# Nanobody edits against very short patch repair endonuclease

The target was very short patch repair endonuclease from Pseudomonadota, or possibly one domain of it, an enzyme of a family that nicks DNA at T:G mismatches. The site comprised a group of strands, the helices on either side and a histidine-containing loop. All structures and outcomes were computed rather than measured, so every effect on binding is a prediction.

Target sequence: MGMNRSENMRRIRSKNTAPEMAVRRLAHGLGYRYRLHRKDIPGKPDLVFPGRRKVIFIHGCFWHQHPGCREGRPPKSNAAYWLPKLERNIERDKAALAQLAAARWEVLVIWECETKNHEATRQALLDFLGPPHLAGKGQ

Starting nanobody (VHH) sequence: QVQLVESGGGLVQAEGSLRLSCLVSGDIFIFFRSGWYRQAPGKQREFVARISLMDSPFYADSVRGRFTISKDNSKKTLYLQMGSLQPEDTAVYYCRLGTVVKYWGQGTQVTVSS

Computed backbone of the complex, before any changes:
Amino acid sequence: MGMNRSENMRRIRSKNTAPEMAVRRLAHGLGYRYRLHRKDIPGKPDLVFPGRRKVIFIHGCFWHQHPGCREGRPPKSNAAYWLPKLERNIERDKAALAQLAAARWEVLVIWECETKNHEATRQALLDFLGPPHLAGKGQ
Amino acid sequence: QVQLVESGGGLVQAEGSLRLSCLVSGDIFIFFRSGWYRQAPGKQREFVARISLMDSPFYADSVRGRFTISKDNSKKTLYLQMGSLQPEDTAVYYCRLGTVVKYWGQGTQVTVSS
């Protein structure tokens, strides 16, 4: 008796969707057009703005070790299990940034805990992306 | 824990130059947007300059052409090279990290005498 594939995929998807959807809704409401999950973009950014050559990552605070964040503290128990996994994620993040820089993409990181503040997140999007509705090249 | 320490401020004559530094603790400095703000006596804190994760700078109109923002990821340090300083540039200068949640340093005083 094991879980079926649909149940497993739903659990995986629901674990990672709410903060991403918050940012997507804000970007959409502001008038930005974006693409999701492009195979040709290093690091598989959460949002891709091809005409502006910009990408956004939405980092989970625990998994990506958000500094100064309560949710980003490594667990006190099972450190031998968790620390190597967390270190590998940080190194993977660094490698992705290097590949994106080589490909001349601009990058913004938004932490999942930050997405709860919609006004501040909206302002971060405006500052990073520039005016909405720009045709062709962005910044 | 993220800590920011500014340095390089001081007293300088008009038309002079200063270079500010902001040392950031932590291994993941490269994941933060960073910038400089300033606050003159009796005024609100105002934007001066910011730099993207990809080293793209952006400046307030009042400093464009006179100030240069840069960073060194290996030294975890943000810089502001200030040239052609005027008395109106007198302020406490703060470095800032972050996008939504922002981390501030304690500030460094810059005083430009006429």
């Amino acid at each position: 008796m094991g879980m079926n594939r649909s149940e497993n995929m739903r659990r995986i998807r629901s674990k990672n969707t709410a903060p991403e959807m918050a940012v997507r809704r804000l970007a959409h409401g502001l008038g930005y057009r974006y693409r999701l999950h492009r195979k040709d973009i290093p690091g598989k950014p959460d949002l891709v703005f091809p005409g502006r050559r910009k990408v956004i990552f939405i980092h989970g605070c625990f998994w990506h070790q958000h500094p100064g964040c309560r949710e980003g503290r490594p667990p006190k128990s099972n450190a031998a299990y968790w620390l190597p996994k967390l270190e590998r994620n940080i190194e993977r993040d660094k490698a992705a940034l290097a590949q994106l820089a080589a490909a001349r993409w601009e990058v913004l990181v938004i932490w999942e805990c930050e997405t709860k503040n919609h006004e501040a997140t909206r302002q971060a999007l405006l500052d990073f992306l520039g005016p909405p509705h720009l045709a062709g090249k962005g910044q | 824990q993220v800590q920011l320490v500014e340095s390089g401020g001081g007293l300088v004559q008009a038309e002079g130059s200063l270079r500010l530094s902001c040392l950031v603790s932590g291994d993941i400095f490269i994941f933060f947007r960073s910038g400089w703000y300033r606050q003159a006596p009796g005024k609100q804190r105002e934007f001066v300059a910011r730099i993207s994760l990809m080293d793209s700078p952006f400046y307030a109109d009042s400093v464009r052409g006179r100030f240069t923002i840069s960073k060194d990821n290996s030294k975890k340090t943000l810089y502001l090279q200030m040239g052609s300083l005027q008395p109106e540039d007198t302020a406490v200068y703060y470095c800032r990290l972050g996008t939504v949640v922002k981390y501030w340093g304690q500030g460094t005083q810059v005083t430009v005498s006429s």

Residues are numbered sequentially along each chain, without an antibody numbering scheme. Each round edited the working design, the best binder so far, and was compared with it. Edits were carried forward only where stated.

## The rim of the interface

In round 1, predicted affinity after Arg50→Lys + Tyr103→Phe stood about level with that of the working design. Binder Arg50 in CDR2 had only grazed target Asp127, while Tyr103 in CDR3 had hydrogen-bonded to the backbone of target Pro67. The variant could not be placed reliably, leaving its contacts unknown.

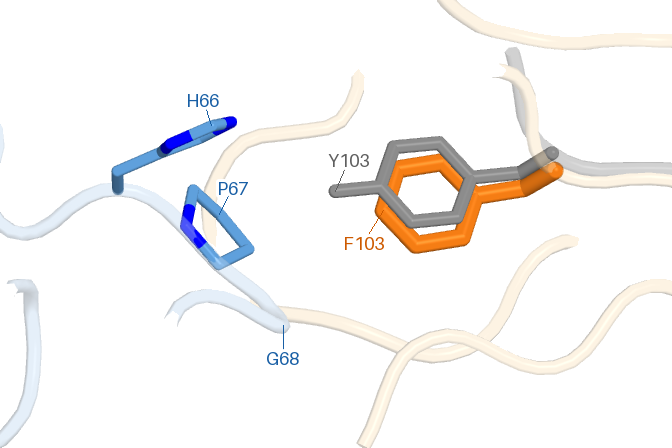
Tyr103→Phe near target His66, Pro67 and Gly68, with the old side chain gray, the new one orange and target residues blue. In every panel, a dashed line is a polar contact in that particular model; the text goes by what most predictions agree on, which may be fewer bonds.

With Arg50→His alone in round 2, engagement with the target was expected to be preserved. The pose was again uncertain, but tolerance of a shorter, mostly neutral side chain suggested that the faint contact with target Asp127 contributed little.

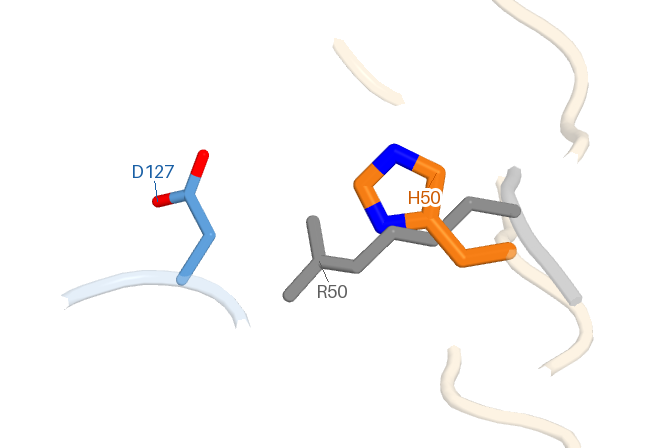
Arg50→His near target Asp127.

Predicted affinity for the Ser52→Leu variant of round 3 went down. The CDR2 serine had hydrogen-bonded to target Glu106, which leucine's side chain cannot do. Losing that bond and adding bulk were plausible causes, although no dependable pose confirmed either.

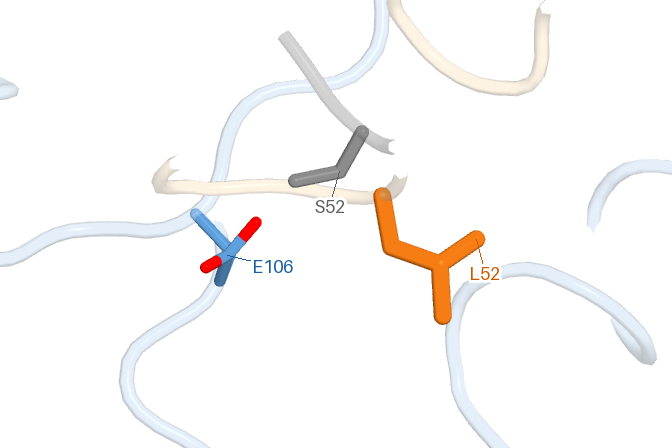
Ser52→Leu near target Glu106, with the variant laid onto the earlier pose.

After Ser56→Ala + Tyr103→Arg in round 4, modelled affinity fell below that of the working design. The edits removed the hydroxyls that had bonded to target Glu106 from CDR2 and to the target Pro67 backbone from CDR3. The new contacts were unresolved, and neither edit could be singled out.

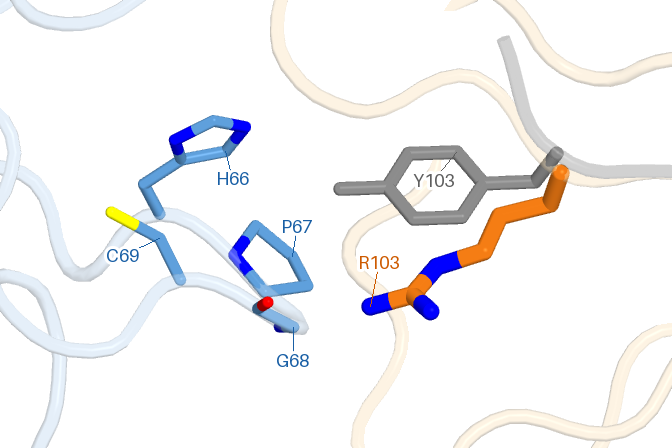
Tyr103→Arg near target His66, Pro67, Gly68 and Cys69, with the variant laid onto the earlier pose.

When the binder took on Phe31→Leu + Arg50→Tyr in round 5, its predicted engagement was impaired. Phe31 in CDR1 had rested against target Asp93 and Leu97, and leucine may have covered them less well. No reliable pose emerged, however, and Tyr50 may have contributed.

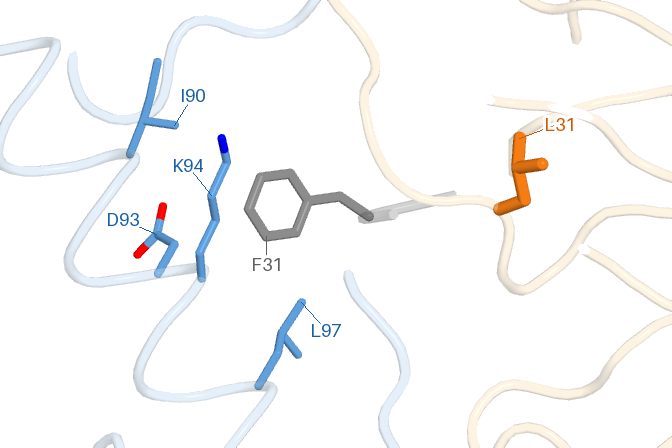
Phe31→Leu near target Ile90, Asp93, Lys94 and Leu97, with the variant laid onto the earlier pose.

For Tyr103→Phe alone in round 6, predicted affinity stayed about the same. Without its hydroxyl, the ring merely brushed target Pro67, and binder Ile28 lost contact with target Trp111. The hydrogen bond therefore seemed dispensable.

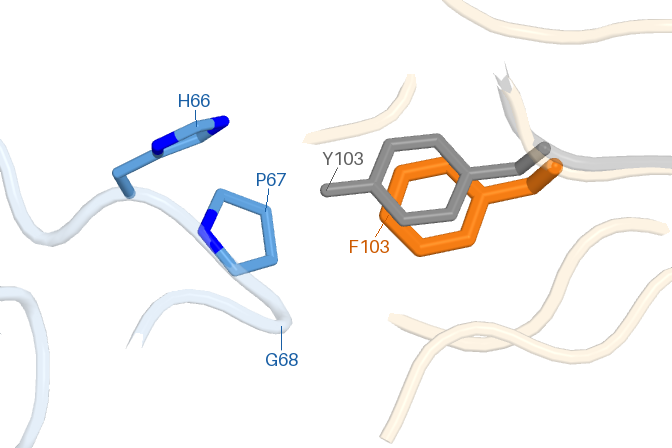
Tyr103→Phe beside target His66, Pro67 and Gly68.

## The strand face and its neighbors

In round 7, computed affinity after Ile30→Met + Leu53→Ile + Val101→Thr stood above that of the working design, and all three edits were carried forward. Met30 in CDR1 kept the contacts with target Lys94 and Leu97. In CDR2, Ile53 reached beyond target Val107 to Leu97, Leu108 and Val109, while binder Met54 gained target Leu97 and Leu100. Thr101 in CDR3 added a side-chain hydrogen bond to the existing backbone bond with target Glu114. Either the broader packing or the new bond could have helped.

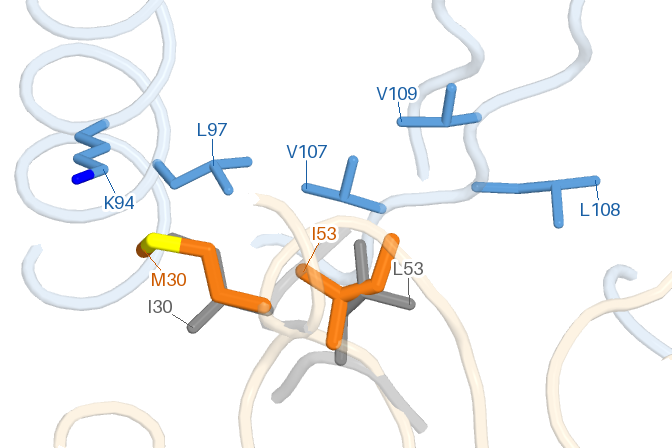
Leu53→Ile and Ile30→Met with target Lys94, Leu97, Val107, Leu108 and Val109.

With Ile53→Ser + Met54→Glu in round 8, engagement was expected to be severely impaired. Both binder residues had covered a largely hydrophobic patch around target Leu97 and Val107. The pose was unresolved, but serine probably gave up packing, and glutamate may have brought an unwelcome negative charge near target Glu106.

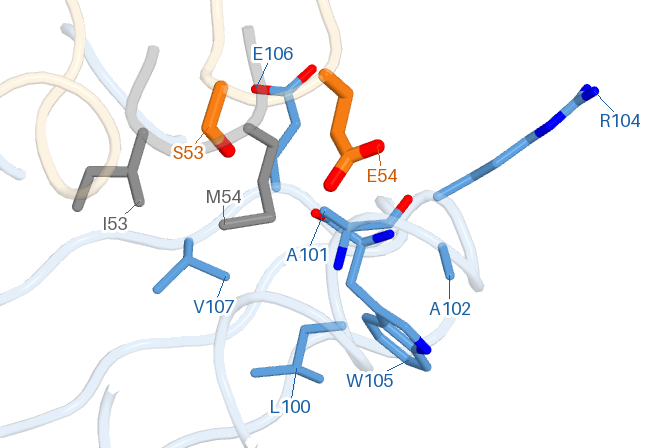
Met54→Glu and Ile53→Ser near target Leu100, Ala101, Trp105, Glu106 and Val107.

Predicted affinity for the Phe32→Tyr + Met54→Thr variant of round 9 went up, and it became the working design. Phe32 in CDR1 had lain against target Pro67 and Trp111, whereas Tyr32 kept the Trp111 packing and hydrogen-bonded to His66 and Trp111. Thr54 gave up target Leu97 and Leu100, retained Ala101 and Val107, and bonded to Glu106 and the Trp105 backbone. Binder Phe31 also traded target Lys94 for Trp111. Both new hydroxyls had found partners, though their contributions could not be separated.

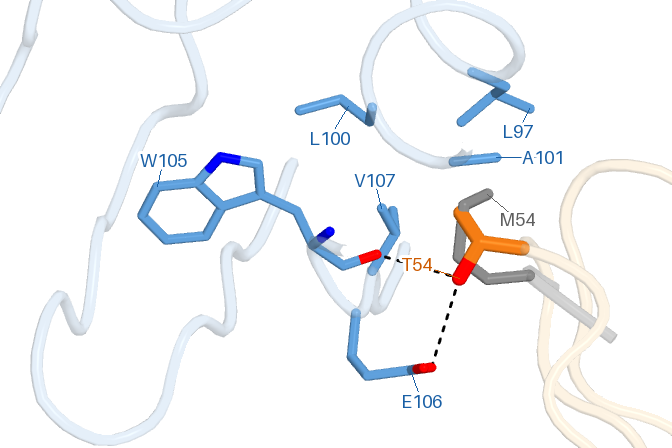
Met54→Thr with target Leu97, Leu100, Ala101, Trp105, Glu106 and Val107.

## CDR3 and the helical patch

After Val100→Ala + Tyr103→Arg in round 10, modelled affinity fell far below that of the working design. Binder Val100 had nestled among target Ile110, Glu114, Ala120, Thr121 and Ala124, while Tyr103 only skimmed His66 and Pro67. Alanine probably underfilled the patch, but the pose was uncertain, and Arg103 had also appeared in the decline of round 4.

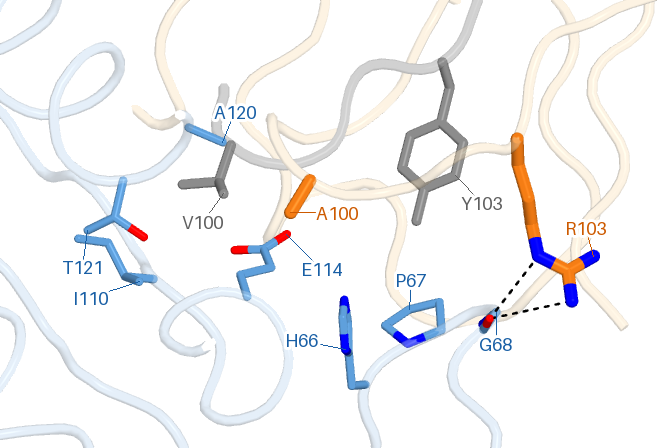
Val100→Ala and Tyr103→Arg near target His66, Pro67, Ile110, Glu114, Ala120 and Thr121.

When the binder took on Arg33→Gly + Ser56→Arg + Val100→His in round 11, its predicted engagement weakened. Gly33 in CDR1 forfeited a salt bridge with target Asp127. Arg56 replaced a hydrogen bond to target Glu106 with a salt bridge, but approached the like-charged target Arg104. His100 packed against only Glu114 and Ala124 of the target. Binder His100 and Tyr32 now bonded to Glu114, while Thr101 lost its bonds there and Thr99 left target Leu108. The new polar contacts apparently did not repay these losses.

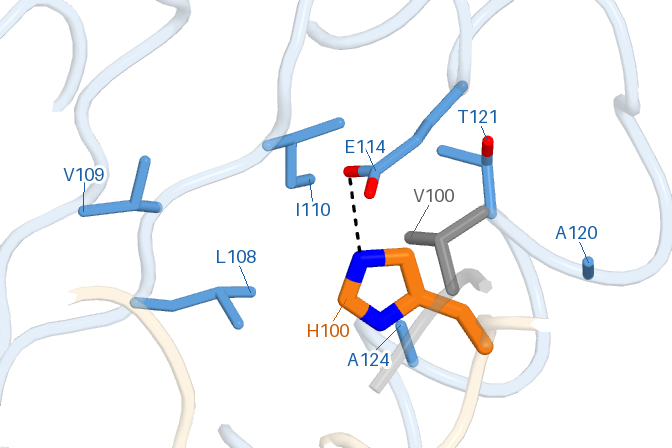
Val100→His with target Ile110, Glu114, Ala120, Thr121 and Ala124.

For Thr99→Val + Val100→Thr in round 12, predicted affinity went down. Binder position 99 moved from target Leu108 to Ala124, and Thr100 retained only Glu114 and Ala120. Since valine and threonine are similar in shape, the placement of polarity may have mattered.

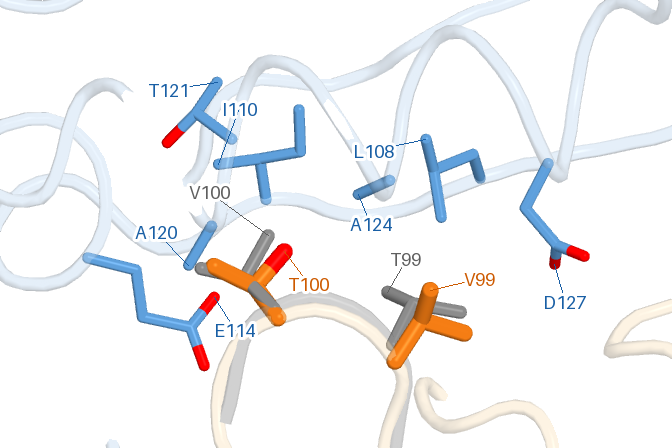
Val100→Thr and Thr99→Val with target Leu108, Ile110, Glu114, Ala120, Thr121 and Ala124.

## CDR1 and the adjoining CDR3 contacts

In round 13, computed affinity after Tyr32→Arg stood below that of the working design. Arginine still bonded to target His66 and formed a salt bridge with Glu114, but lost both the packing and the hydrogen bond with Trp111. An aromatic residue anchored at the tryptophan seemed worth more than the charge pair.

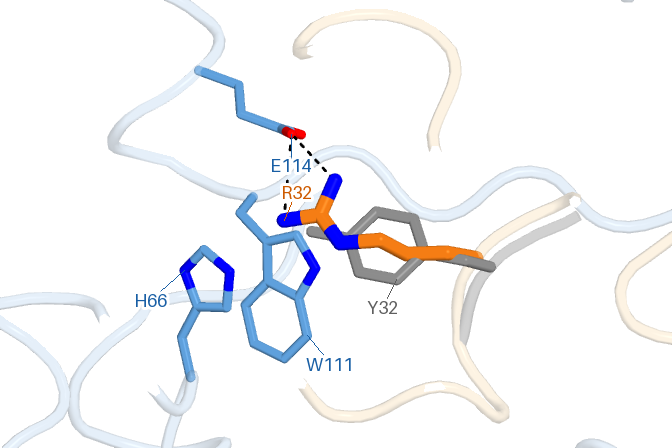
Tyr32→Arg with target His66, Trp111 and Glu114.

With Met30→Asp in round 14, engagement was expected to be largely unchanged. Aspartate lay against target Lys94 as methionine had, without forming a salt bridge, and binder Phe31 regained contact with that lysine. Position 30 appeared permissive.

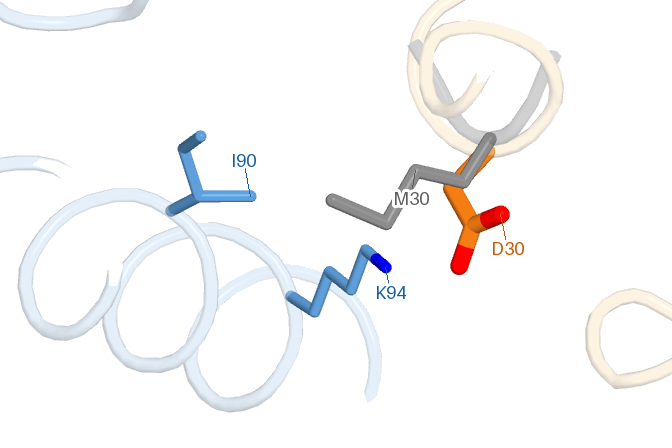
Met30→Asp near target Ile90 and Lys94.

Predicted affinity for the Arg33→Trp + Thr99→Trp + Val100→Asn variant of round 15 dropped. Trp33 exchanged the salt bridge with target Asp127 for packing against Phe128 and a bond to the Val107 backbone. Trp99 left target Leu108 and took over Val100's patch, while Asn100 touched only Glu114. Binder Thr101 again lost its bonds to Glu114, suggesting that the patch had been refilled at the cost of CDR3's register.

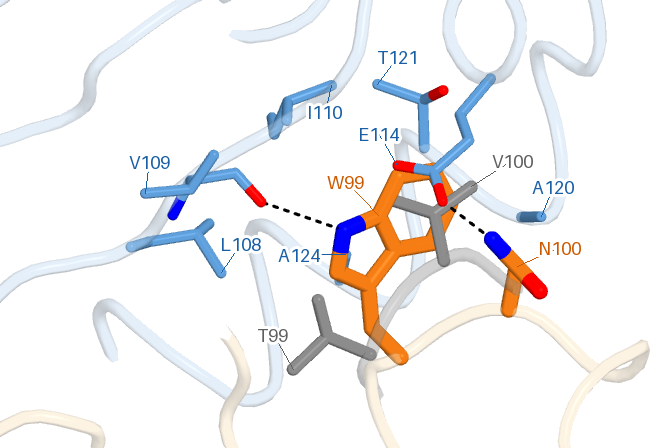
Thr99→Trp and Val100→Asn with target Leu108, Ile110, Glu114, Ala120, Thr121 and Ala124.

After Phe31→Tyr in round 16, modelled affinity rose above that of the working design, and the edit was kept. The ring lost target Leu97 but stayed against His59, Asp93, Val109 and Trp111. Its hydroxyl bonded to Asp93, the likely source of the gain.

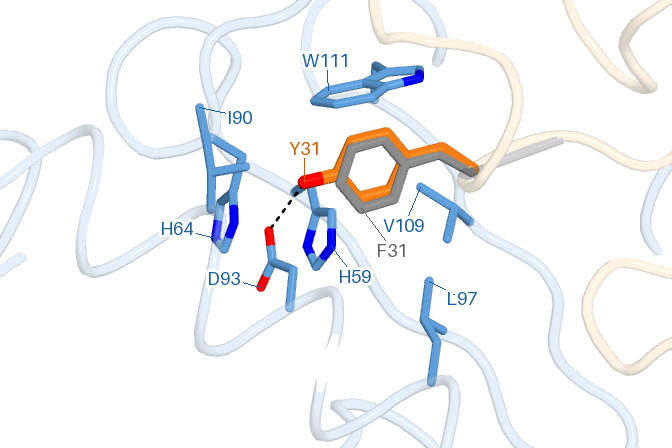
Phe31→Tyr with target His59, Asp93, Leu97, Val109 and Trp111.

When the binder took on Thr99→Gly in round 17, its predicted engagement was enhanced, and the edit was carried forward. Threonine had pressed against target Leu108, whereas glycine scarcely reached Leu108 or Ala124. Binder Tyr32 lost its His66 bond and Trp111 packing, and Ile53 lost target Val109. These contacts did not explain the gain, though glycine may have eased strain in CDR3.

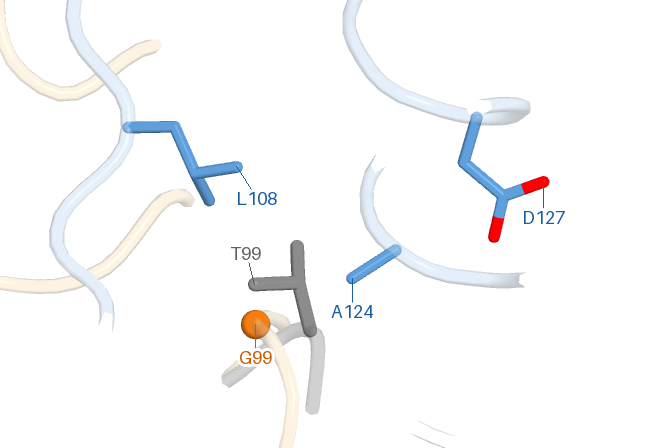
Thr99→Gly near target Leu108, Ala124 and Asp127.

For Ser34→Ala in round 18, predicted affinity stayed about the same. Neither residue made steady contact with the target from this CDR1 position.

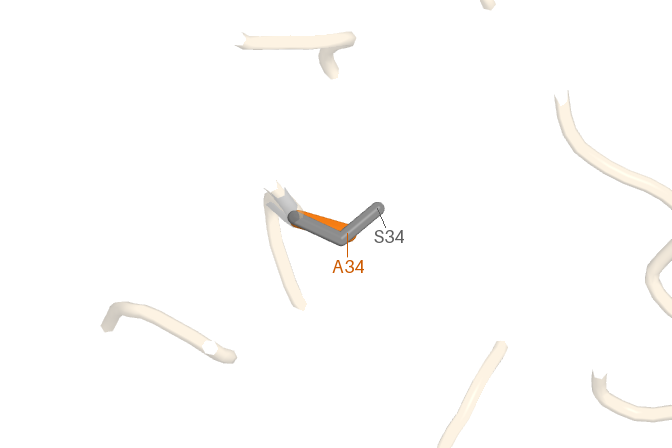
Ser34→Ala, with no target residue close enough to be drawn.

## The complete interface

The best design overall came from round 17 and carried Ile30→Met + Phe31→Tyr + Phe32→Tyr + Leu53→Ile + Met54→Thr + Thr99→Gly + Val101→Thr. Its predicted affinity was far above that of the starting nanobody, and its interface was modelled with confidence.

Final sequence: QVQLVESGGGLVQAEGSLRLSCLVSGDIFMYYRSGWYRQAPGKQREFVARISITDSPFYADSVRGRFTISKDNSKKTLYLQMGSLQPEDTAVYYCRLGGVTKYWGQGTQVTVSS

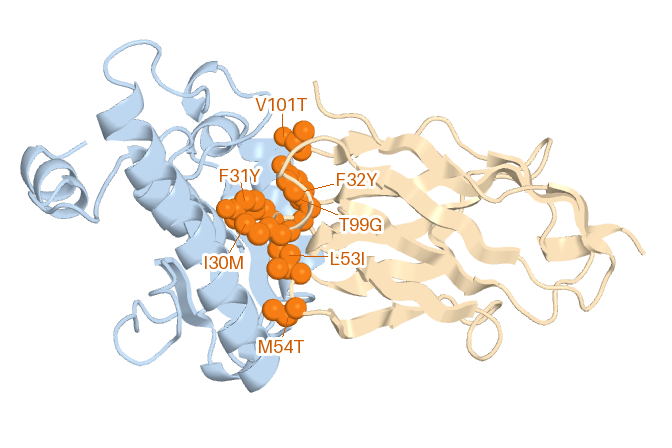
The final complex, with the target pale blue, the binder pale orange and side chains that differ from the start shown as orange spheres.

## What the target wants from a binder

The predictions favored hydrophobic packing bordered by hydroxyls with nearby partners. In CDR1, this meant tyrosine at binder position 31 for target Asp93 and tyrosine at 32 for target Trp111. In CDR2, it meant a branched hydrophobe at 53 against target Leu97 and Val107, with serine or threonine at 52, 54 and 56 around target Glu106. In CDR3, it meant glycine at 99, valine at 100 in the patch between target Ile110 and Ala124, and threonine at 101 bonded to target Glu114. Support for positions 53, 54, 56, 100 and 101 came only from combined edits.

Binder positions 30, 34, 50 and 103 each tolerated at least one substitution. The predictions argued against leucine at 52 and arginine at 32. Less certainly, because those edits came in combination, they also argued against serine at 53 with glutamate at 54, arginine at 103, removing Arg33 and replacing Val100 with a smaller or polar residue. New salt bridges were not predicted to compensate for disturbing the established packing and hydrogen bonds.